The target was a PRC-barrel domain-containing protein from Candidatus Bathyarchaeota.

Target sequence: MRFSELIGRELYCENMKIGKITNIIVDEEKWKITHFEIELKKEAAFEILGVKSTVKNVLAISAVGPSSKAMAKDGINLQVALGQLRIYLRPP

Starting minibinder sequence: SVEEFEAKAEELREVLKEFRKYPESDEEKREKKRLVQELFVMIWLYEQYKEDEEEDEEAREIIEEIQEEFEEALEELRELLEKVKRANA

Here is the predicted structure of the unmutated complex.
């Protein structure tokens, strides 16, 4: 999977579509991707953050893995509980 | 193999260090950024599947595909480095 195929991939948490990946954040000193830039869907933004609109956020990569179980053909399944997801998010 | 991929990832580190020695045009910066993003995504994808390589044929096939694409993108990055060096010769 190339970077272009990663951009736009749907994010799921507990079978709920929560949004999509819009970019990556790399830390060259740590030698890895540290975060995804994401866009939360309106429903998920309300459920998770109490915001009544779609919202851009930054997701810590630890919410995904490492786990091959997170990797699906149509999206990425976050490996954290929906009630814990806010801990992995921060504003842009 | 796992050892081969990790050796290739170390080669990326050395290429990026070499880039630091030369100024880059805006176009070169954009192309470098694109390739570096591709390479780090492949490293991240590798990390998602490496634990399953021994026991899962699908994971093994995915890792092989990642390795092939990583080598192609790394070679593109090396070619860009040589272009940058020539522009600063």
């Amino acid at each position: 999977m190339r970077f272009s195929e990663l951009i736009g991939r749907e994010l799921y948490c507990e079978n709920m579509k929560i949004g999509k990946i819009t970019n990556i954040i790399v830390d060259e000193e740590k030698w890895k991707i540290t975060h995804f830039e994401i866009e939360l869907k309106k429903e998920a933004a309300f459920e998770i953050l109490g915001v009544k609109s779609t919202v851009k956020n930054v997701l810590a990569i630890s919410a995904v893995g490492p786990s091959s179980k997170a990797m699906a053909k149509d999206g990425i399944n976050l490996q954290v509980a929906l009630g814990q997801l806010r801990i992995y998010l921060r504003p842009p | 193999s796992v050892e081969e991929f990790e050796a290739k990832a170390e080669e990326l580190r050395e290429v990026l260090k070499e880039f630091r020695k030369y100024p880059e045009s805006d176009e070169e910066k954009r192309e470098k950024k694109r390739l570096v993003q591709e390479l780090f995504v492949m490293i991240w994808l590798y990390e998602q599947y490496k634990e399953d390589e021994e026991e899962d044929e699908e994971a093994r096939e995915i890792i092989e595909e990642i390795q092939e694409e990583f080598e192609e993108a790394l070679e593109e990055l090396r070619e860009l480095l040589e272009k940058v060096k020539r522009a600063n010769a």

All structures and binding outcomes here were predicted by computer, not measured.

## Round 1

The binder edits were Glu38→Gln and Glu69→Tyr, in helices 2 and 3. Both glutamates had formed salt bridges with target Arg2. The pair was predicted to be tolerated, with no clear gain, so the starting design stayed. Gln38 made no lasting contact, while Tyr69 lay against target Arg2, which may have offset the lost charge pairing.

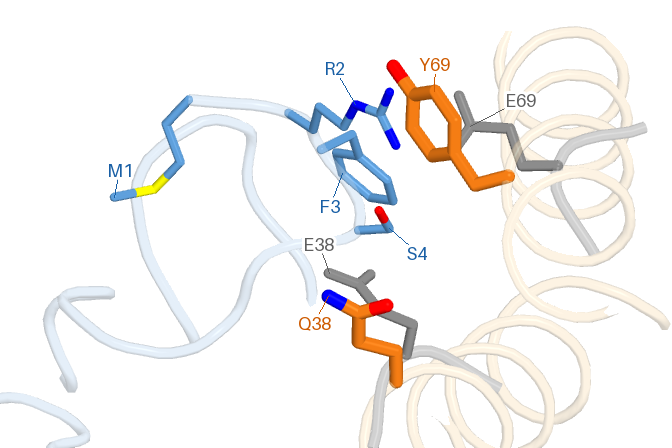
Glu38→Gln and Glu69→Tyr near target Met1, Arg2 and Phe3, with old side chains gray, new ones orange and target residues blue. In every panel, a dashed line is a polar contact in that particular model; some don't hold up in repeat predictions, and the text doesn't count them.

## Round 2

Lys8→Val changed a helix 1 residue with no stable target contact, and Glu38→Asp shortened a side chain paired with target Arg2. The predicted effect was strongly positive, and this became the best design so far.

Asp38 kept the salt bridge, rested against target Arg2 and hydrogen-bonded to the backbone of target Phe3. Binder Met42 also reached target Arg2, and binder Glu69 engaged target Met1. The shorter acid probably placed its carboxylate where it could serve both the arginine and the backbone. Val8 remained out of contact, making Asp38 the likelier cause, though the edits were not tested separately.

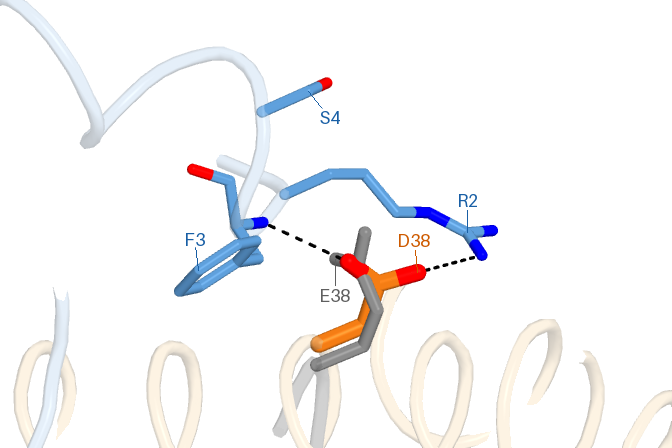
Glu38→Asp beside target Arg2, Phe3 and Ser4.

## Round 3

This round combined Asp52→Glu and Glu55→Arg in helix 2 with Arg78→Lys in helix 3. Only Asp52 had engaged the target, through a hydrogen bond to Ser68. Predicted affinity was essentially unchanged, and the edits were dropped. Glu52 made the same hydrogen bond, suggesting that either acid could fit here.

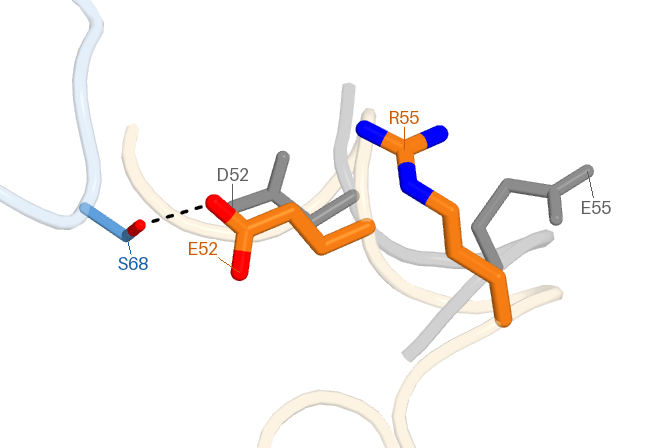
Asp52→Glu and Glu55→Arg, shown with target Ser68.

## Round 4

The edits were Arg13→Glu in helix 1, and Gln37→Asn and Phe40→Met in helix 2. On the target, Arg13 had touched Trp31, Gln37 had met Phe3 and Ile24, and Phe40 had covered Val26 and Trp31. The set was predicted to be advantageous, and all three edits were carried forward.

Glu13 and Asn37 kept their predecessors' partners, while Met40 added target Lys32 and Ile33. Binder Val36 reached target Trp31, binder Val41 reached target Met1, and binder Glu47 formed a salt bridge with target Lys32. Flexible methionine may have followed this surface better than a rigid ring, but its contribution was not isolated.

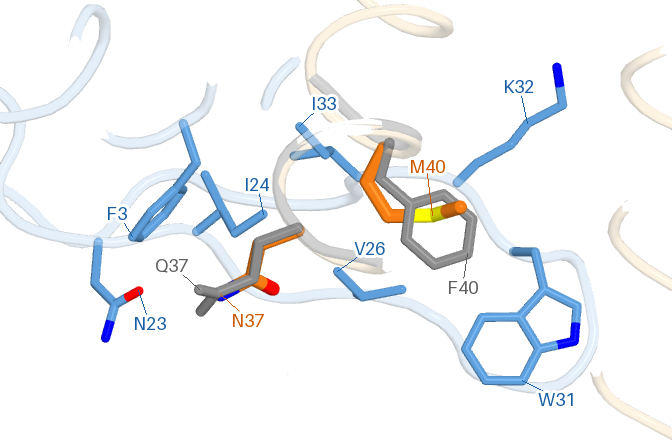
Gln37→Asn and Phe40→Met among target Phe3, Ile24, Val26, Trp31, Lys32 and Ile33.

## Round 5

Helix 2 received Asp38→Met, Val41→Ala and Glu47→Ile. Asp38 had held target Arg2 and the Phe3 backbone, Val41 had sat against target Met1, Phe3 and Leu6, and Glu47 had paired with target Lys32. The variant was expected to be a much weaker binder and was discarded.

The binder shifted on the target. Met38 and Ile47 found no lasting partners, and Ala41 retained only target Leu6. Removing charge pairing and hydrophobic bulk together probably left the helix poorly anchored.

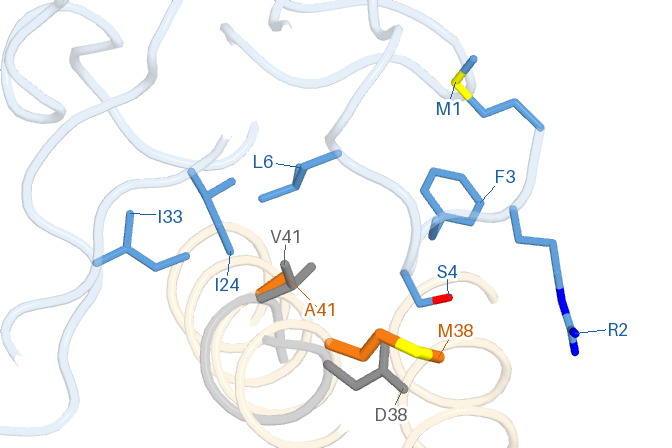
Asp38→Met and Val41→Ala near target Met1, Arg2, Phe3 and Leu6.

## Round 6

Asp38→Phe replaced the acid at target Arg2 and Phe3, and Met40→Ile replaced the side chain spanning target Val26, Trp31, Lys32 and Ile33. The predicted effect was strongly negative, so neither was kept.

Phe38 touched only target Ser4, Ile40 kept only target Trp31 and Lys32, and binder Asn37 lost its packing. A ring cannot replace a carboxylate's polar bonds, and branched isoleucine probably lacked methionine's reach.

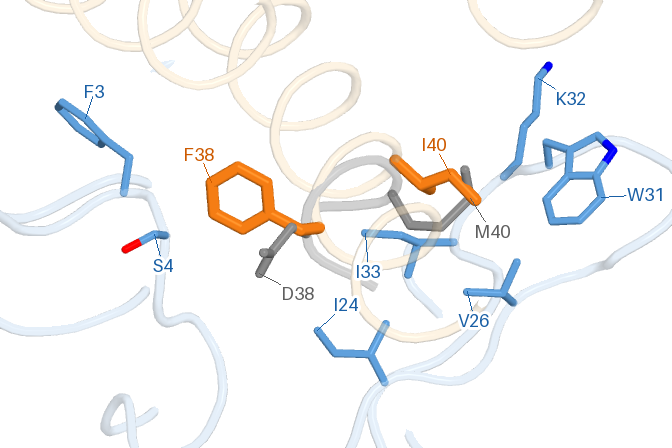
Asp38→Phe and Met40→Ile with target Phe3, Ser4, Val26, Trp31 and Lys32.

## Round 7

Asn37→Leu was paired with Arg78→Lys. Asn37 had rested on target Phe3 and Ile24, while Arg78 had no regular partner. The pair was expected to reduce affinity and was set aside.

Leu37 touched the same residues, but binder Trp44 traded target Leu6 for Val64, and binder Leu45 lost target Met71. Although leucine suits hydrophobic neighbors, its bulk may have altered how helix 2 sat.

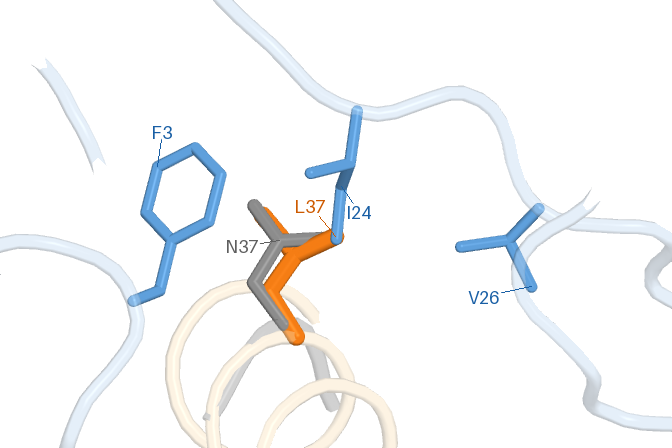
Asn37→Leu beside target Phe3, Ile24 and Val26.

## Round 8

The edits were Lys33→Met and Tyr49→Leu in helix 2, plus Glu69→Asp. Lys33 had grazed target Glu28, and Tyr49 had covered target Ser68 and Met71. Glu69 had bonded to target Arg2 and the Met1 backbone, close to the like charge of target Glu5. The combination was predicted to be damaging and was not retained.

Met33 made no stable contact, Leu49 lost target Met71, and Asp69 scarcely reached target Arg2, which also lost its salt bridge with binder Glu76. Shorter side chains at 49 and 69 probably could not span the gaps.

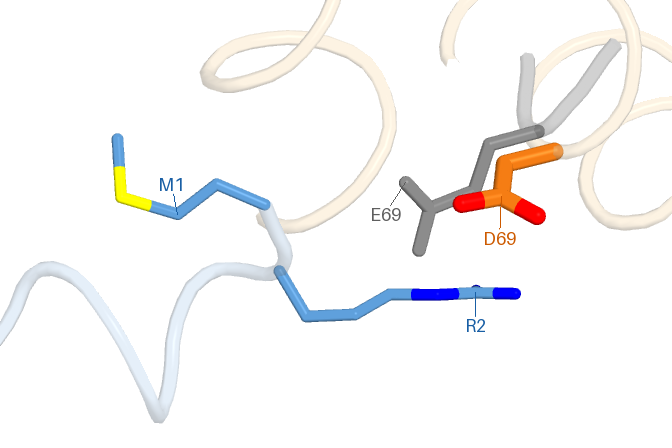
Glu69→Asp near target Met1 and Arg2.

## Round 9

Asp26→Glu in helix 2 and Arg86→Ala in helix 3 accompanied Asn37→Leu. Only Asn37 had been in steady contact, with target Phe3 and Ile24. The predicted effect was negative, leaving the best design so far unchanged. Leu37 preserved those contacts, but binder Trp44 again exchanged target Leu6 for Val64. The resemblance to round 7 pointed toward the shared leucine.

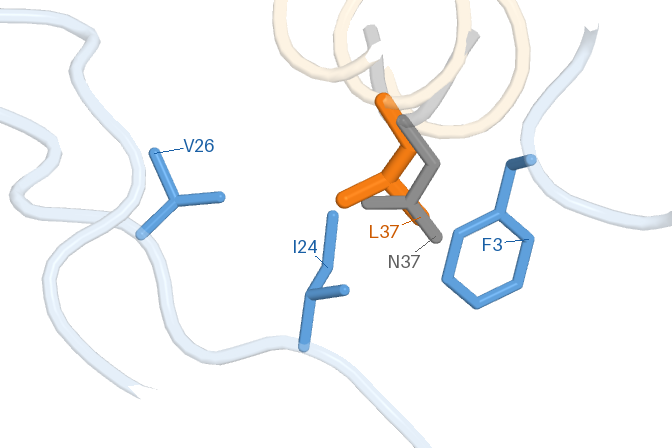
Asn37→Leu with target Phe3, Ile24 and Val26.

## Round 10

Asp38→Ala came with Glu72→Asn and Glu76→Pro in helix 3. Asp38 and Glu76 had formed salt bridges with target Arg2, which Glu72 had only brushed, and Asp38 had also bonded to the target Phe3 backbone. The edits were expected to reduce affinity sharply and were discarded.

Ala38 merely skimmed target Ser4, Asn72 and Pro76 had no firm contacts, and binder Asn37 and Val41 lost target Phe3. Stripping the acids from around the arginine was a likely cause, and proline may also have distorted helix 3.

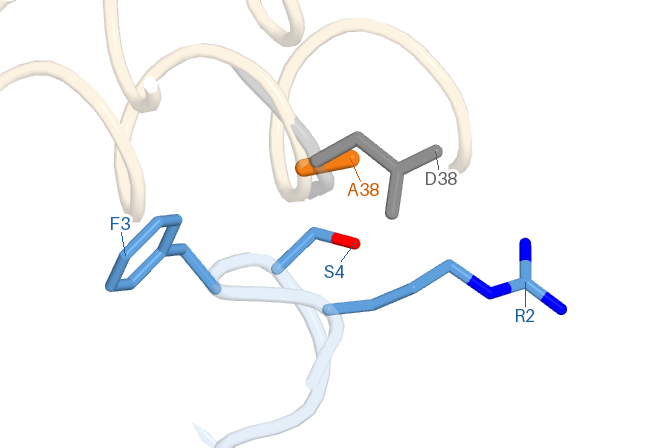
Asp38→Ala near target Arg2, Phe3 and Ser4.

## Round 11

Helix 2 received Met40→Thr, Met42→Phe and Glu47→Gln. Met40 had lain across target Val26 and Trp31 through Ile33, Met42 had touched target Arg2, and Glu47 had paired with target Lys32. This design was expected to be a weaker binder and was not kept.

Phe42 still met target Arg2, but Thr40 lost target Lys32 and Ile33, and Gln47 only grazed target Pro66. A short side chain and a neutral amide probably left that target strand less securely held.

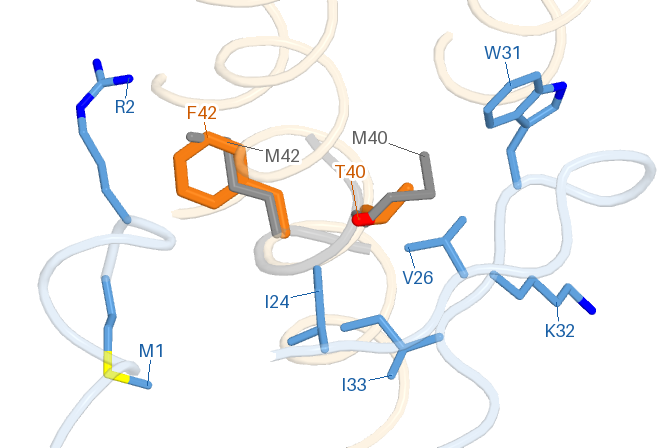
Met40→Thr and Met42→Phe with target Arg2, Val26, Trp31, Lys32 and Ile33.

## Round 12

Asn37→Leu, at the contact with target Phe3 and Ile24, was combined with Leu81→Tyr, at a helix 3 position outside the interface. The pair was predicted to be damaging and was dropped. Leu37 kept the local packing and Tyr81 gained none, while binder Met40 lost target Ile33 and binder Trp44 swapped target Leu6 for Val64. Any cost of leucine seemed to arise farther along the helix.

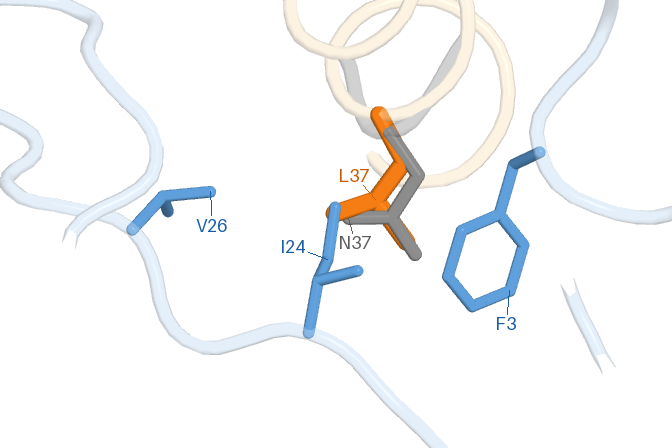
Asn37→Leu next to target Phe3, Ile24 and Val26.

## Round 13

The edits were Gln48→Leu in helix 2, Asp56→Ser in a loop, and Glu69→Tyr. Gln48 had touched target Pro66 and Met71 and hydrogen-bonded to the target backbone at Ser67 and Ser68. Glu69 had bonded to target Met1 and Arg2, while Asp56 had no partner. The predicted effect was negative, and none was retained.

Leu48 fitted against the same stretch and kept the backbone-to-backbone bond with target Ser68, but lost the hydrogen bond to Ser67. Tyr69 only brushed target Met1 and Arg2. Lost polar bonds at either site could have explained the decline, although Tyr69 had been tolerated in the different setting of round 1.

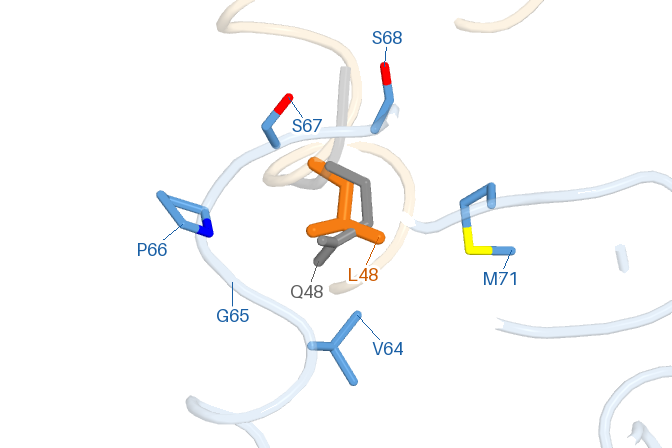
Gln48→Leu against target Pro66, Ser67, Ser68 and Met71.

## Round 14

Lys33→Asn, Met42→Glu and Tyr49→Met were made together. On the target, Lys33 had skimmed Glu28, Met42 had leaned on Arg2, and Tyr49 had touched Ser68 and Met71. The set was expected to reduce affinity and was left behind.

Asn33 had no lasting contact, and Glu42 hydrogen-bonded to the target Met1 backbone without pairing with Arg2. Met49 lost target Met71, as Leu49 had, suggesting that the tyrosine ring covered this patch better.

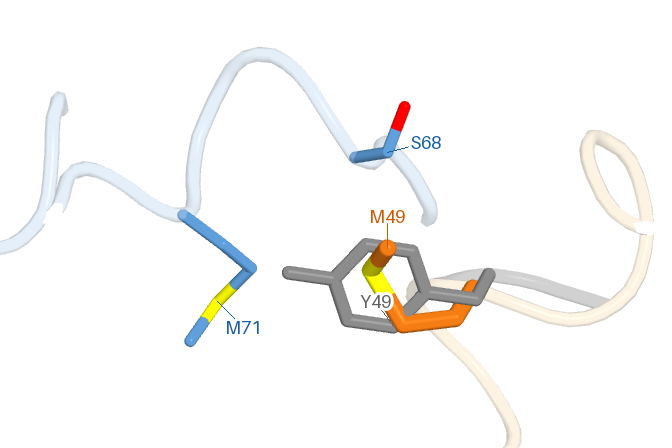
Tyr49→Met beside target Ser68 and Met71.

## Round 15

Leu16→Ile altered a helix 1 contact with target Trp31, and Asn37→Leu altered the contact with target Phe3 and Ile24. The result was expected to be a weaker binder, so the best design so far stood.

Both new residues kept those partners, yet binder Met40, Val41 and Trp44 lost target Ile33, Met1 and Leu6, respectively. Every Leu37 variant had fared worse despite different companion edits, which implicated leucine without testing it alone.

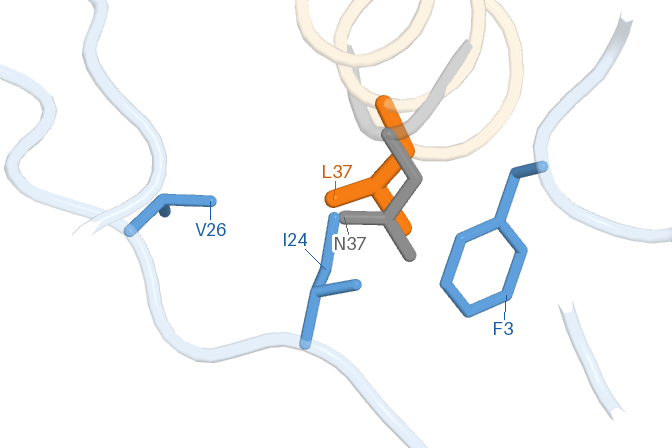
Asn37→Leu near target Phe3, Ile24 and Val26.

## Round 16

Met40→Phe was paired with Leu81→Tyr. Met40 had contacted target Val26, Trp31, Lys32 and Ile33, while Leu81 had no target partner. The edits were predicted to be damaging and were not adopted.

Phe40 gained target Glu28 but lost Ile33, and binder Val36, Val41 and Trp44 also gave up packing. Tyr81 stayed out of contact, so the result supported the idea that methionine fitted better than the ring.

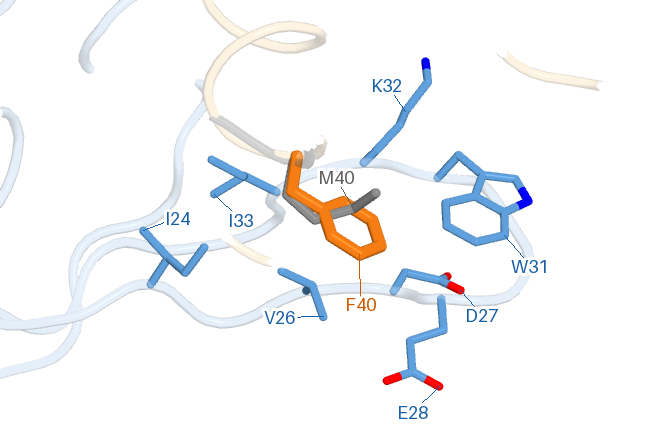
Met40→Phe among target Val26, Glu28, Trp31, Lys32 and Ile33.

## Round 17

Glu72→Lys and Ala73→Leu changed helix 3 residues that had only grazed target Arg2. The predicted effect was neutral, and the edits were not carried forward. Lys72 made no stable contact, and Leu73 settled against target Arg2, perhaps balancing the packing lost by binder Val41 and Leu45.

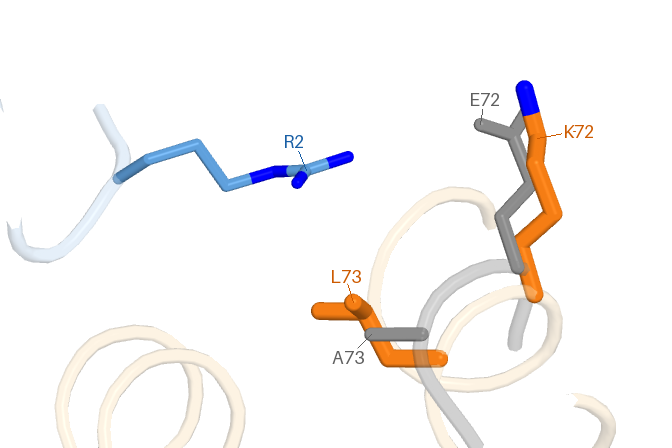
Glu72→Lys and Ala73→Leu near target Arg2.

## What the predictions favored

The best design overall came from round 4 and was expected to be a much stronger binder than the start, with a confidently predicted interface. It carried Lys8→Val, Arg13→Glu, Gln37→Asn, Glu38→Asp and Phe40→Met.

Final sequence: SVEEFEAVAEELEEVLKEFRKYPESDEEKREKKRLVNDLMVMIWLYEQYKEDEEEDEEAREIIEEIQEEFEEALEELRELLEKVKRANA

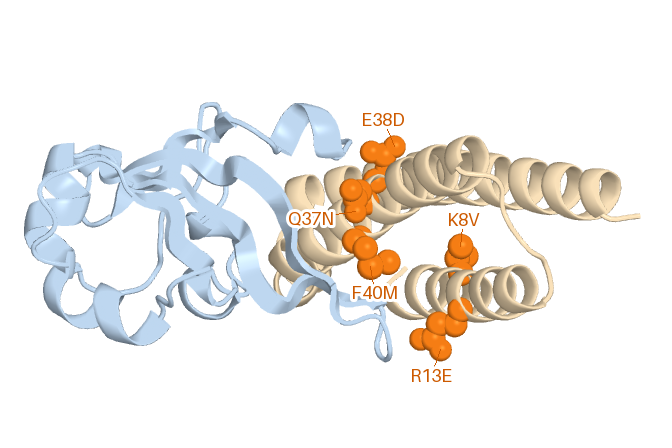
The final complex, with the target pale blue, the binder pale orange and side chains that differ from the start as orange spheres.

Binder helix 2 carried most of the interface. The predictions most clearly favored a short acid at 38, able to engage both target Arg2 and the Phe3 backbone, supported by binder Glu69 and Glu76. They also favored flexible methionine at 40, small polar asparagine at 37, an acid at 47 facing target Lys32, hydrogen-bonding glutamine at 48 and tyrosine at 49. Binder Val41, Trp44 and Leu45 supplied the hydrophobic center, though the last two were never edited.

The changes to avoid were nonpolar replacements for Asp38, present in every large predicted loss, along with leucine at 37, branched or aromatic residues at 40, and smaller side chains at 41, 49 or 69. Positions 52, 55, 72 and 73 appeared more permissive. Because edits always came in groups, these preferences remained inferences, but together they favored side chains of matching length and polarity over added hydrophobicity.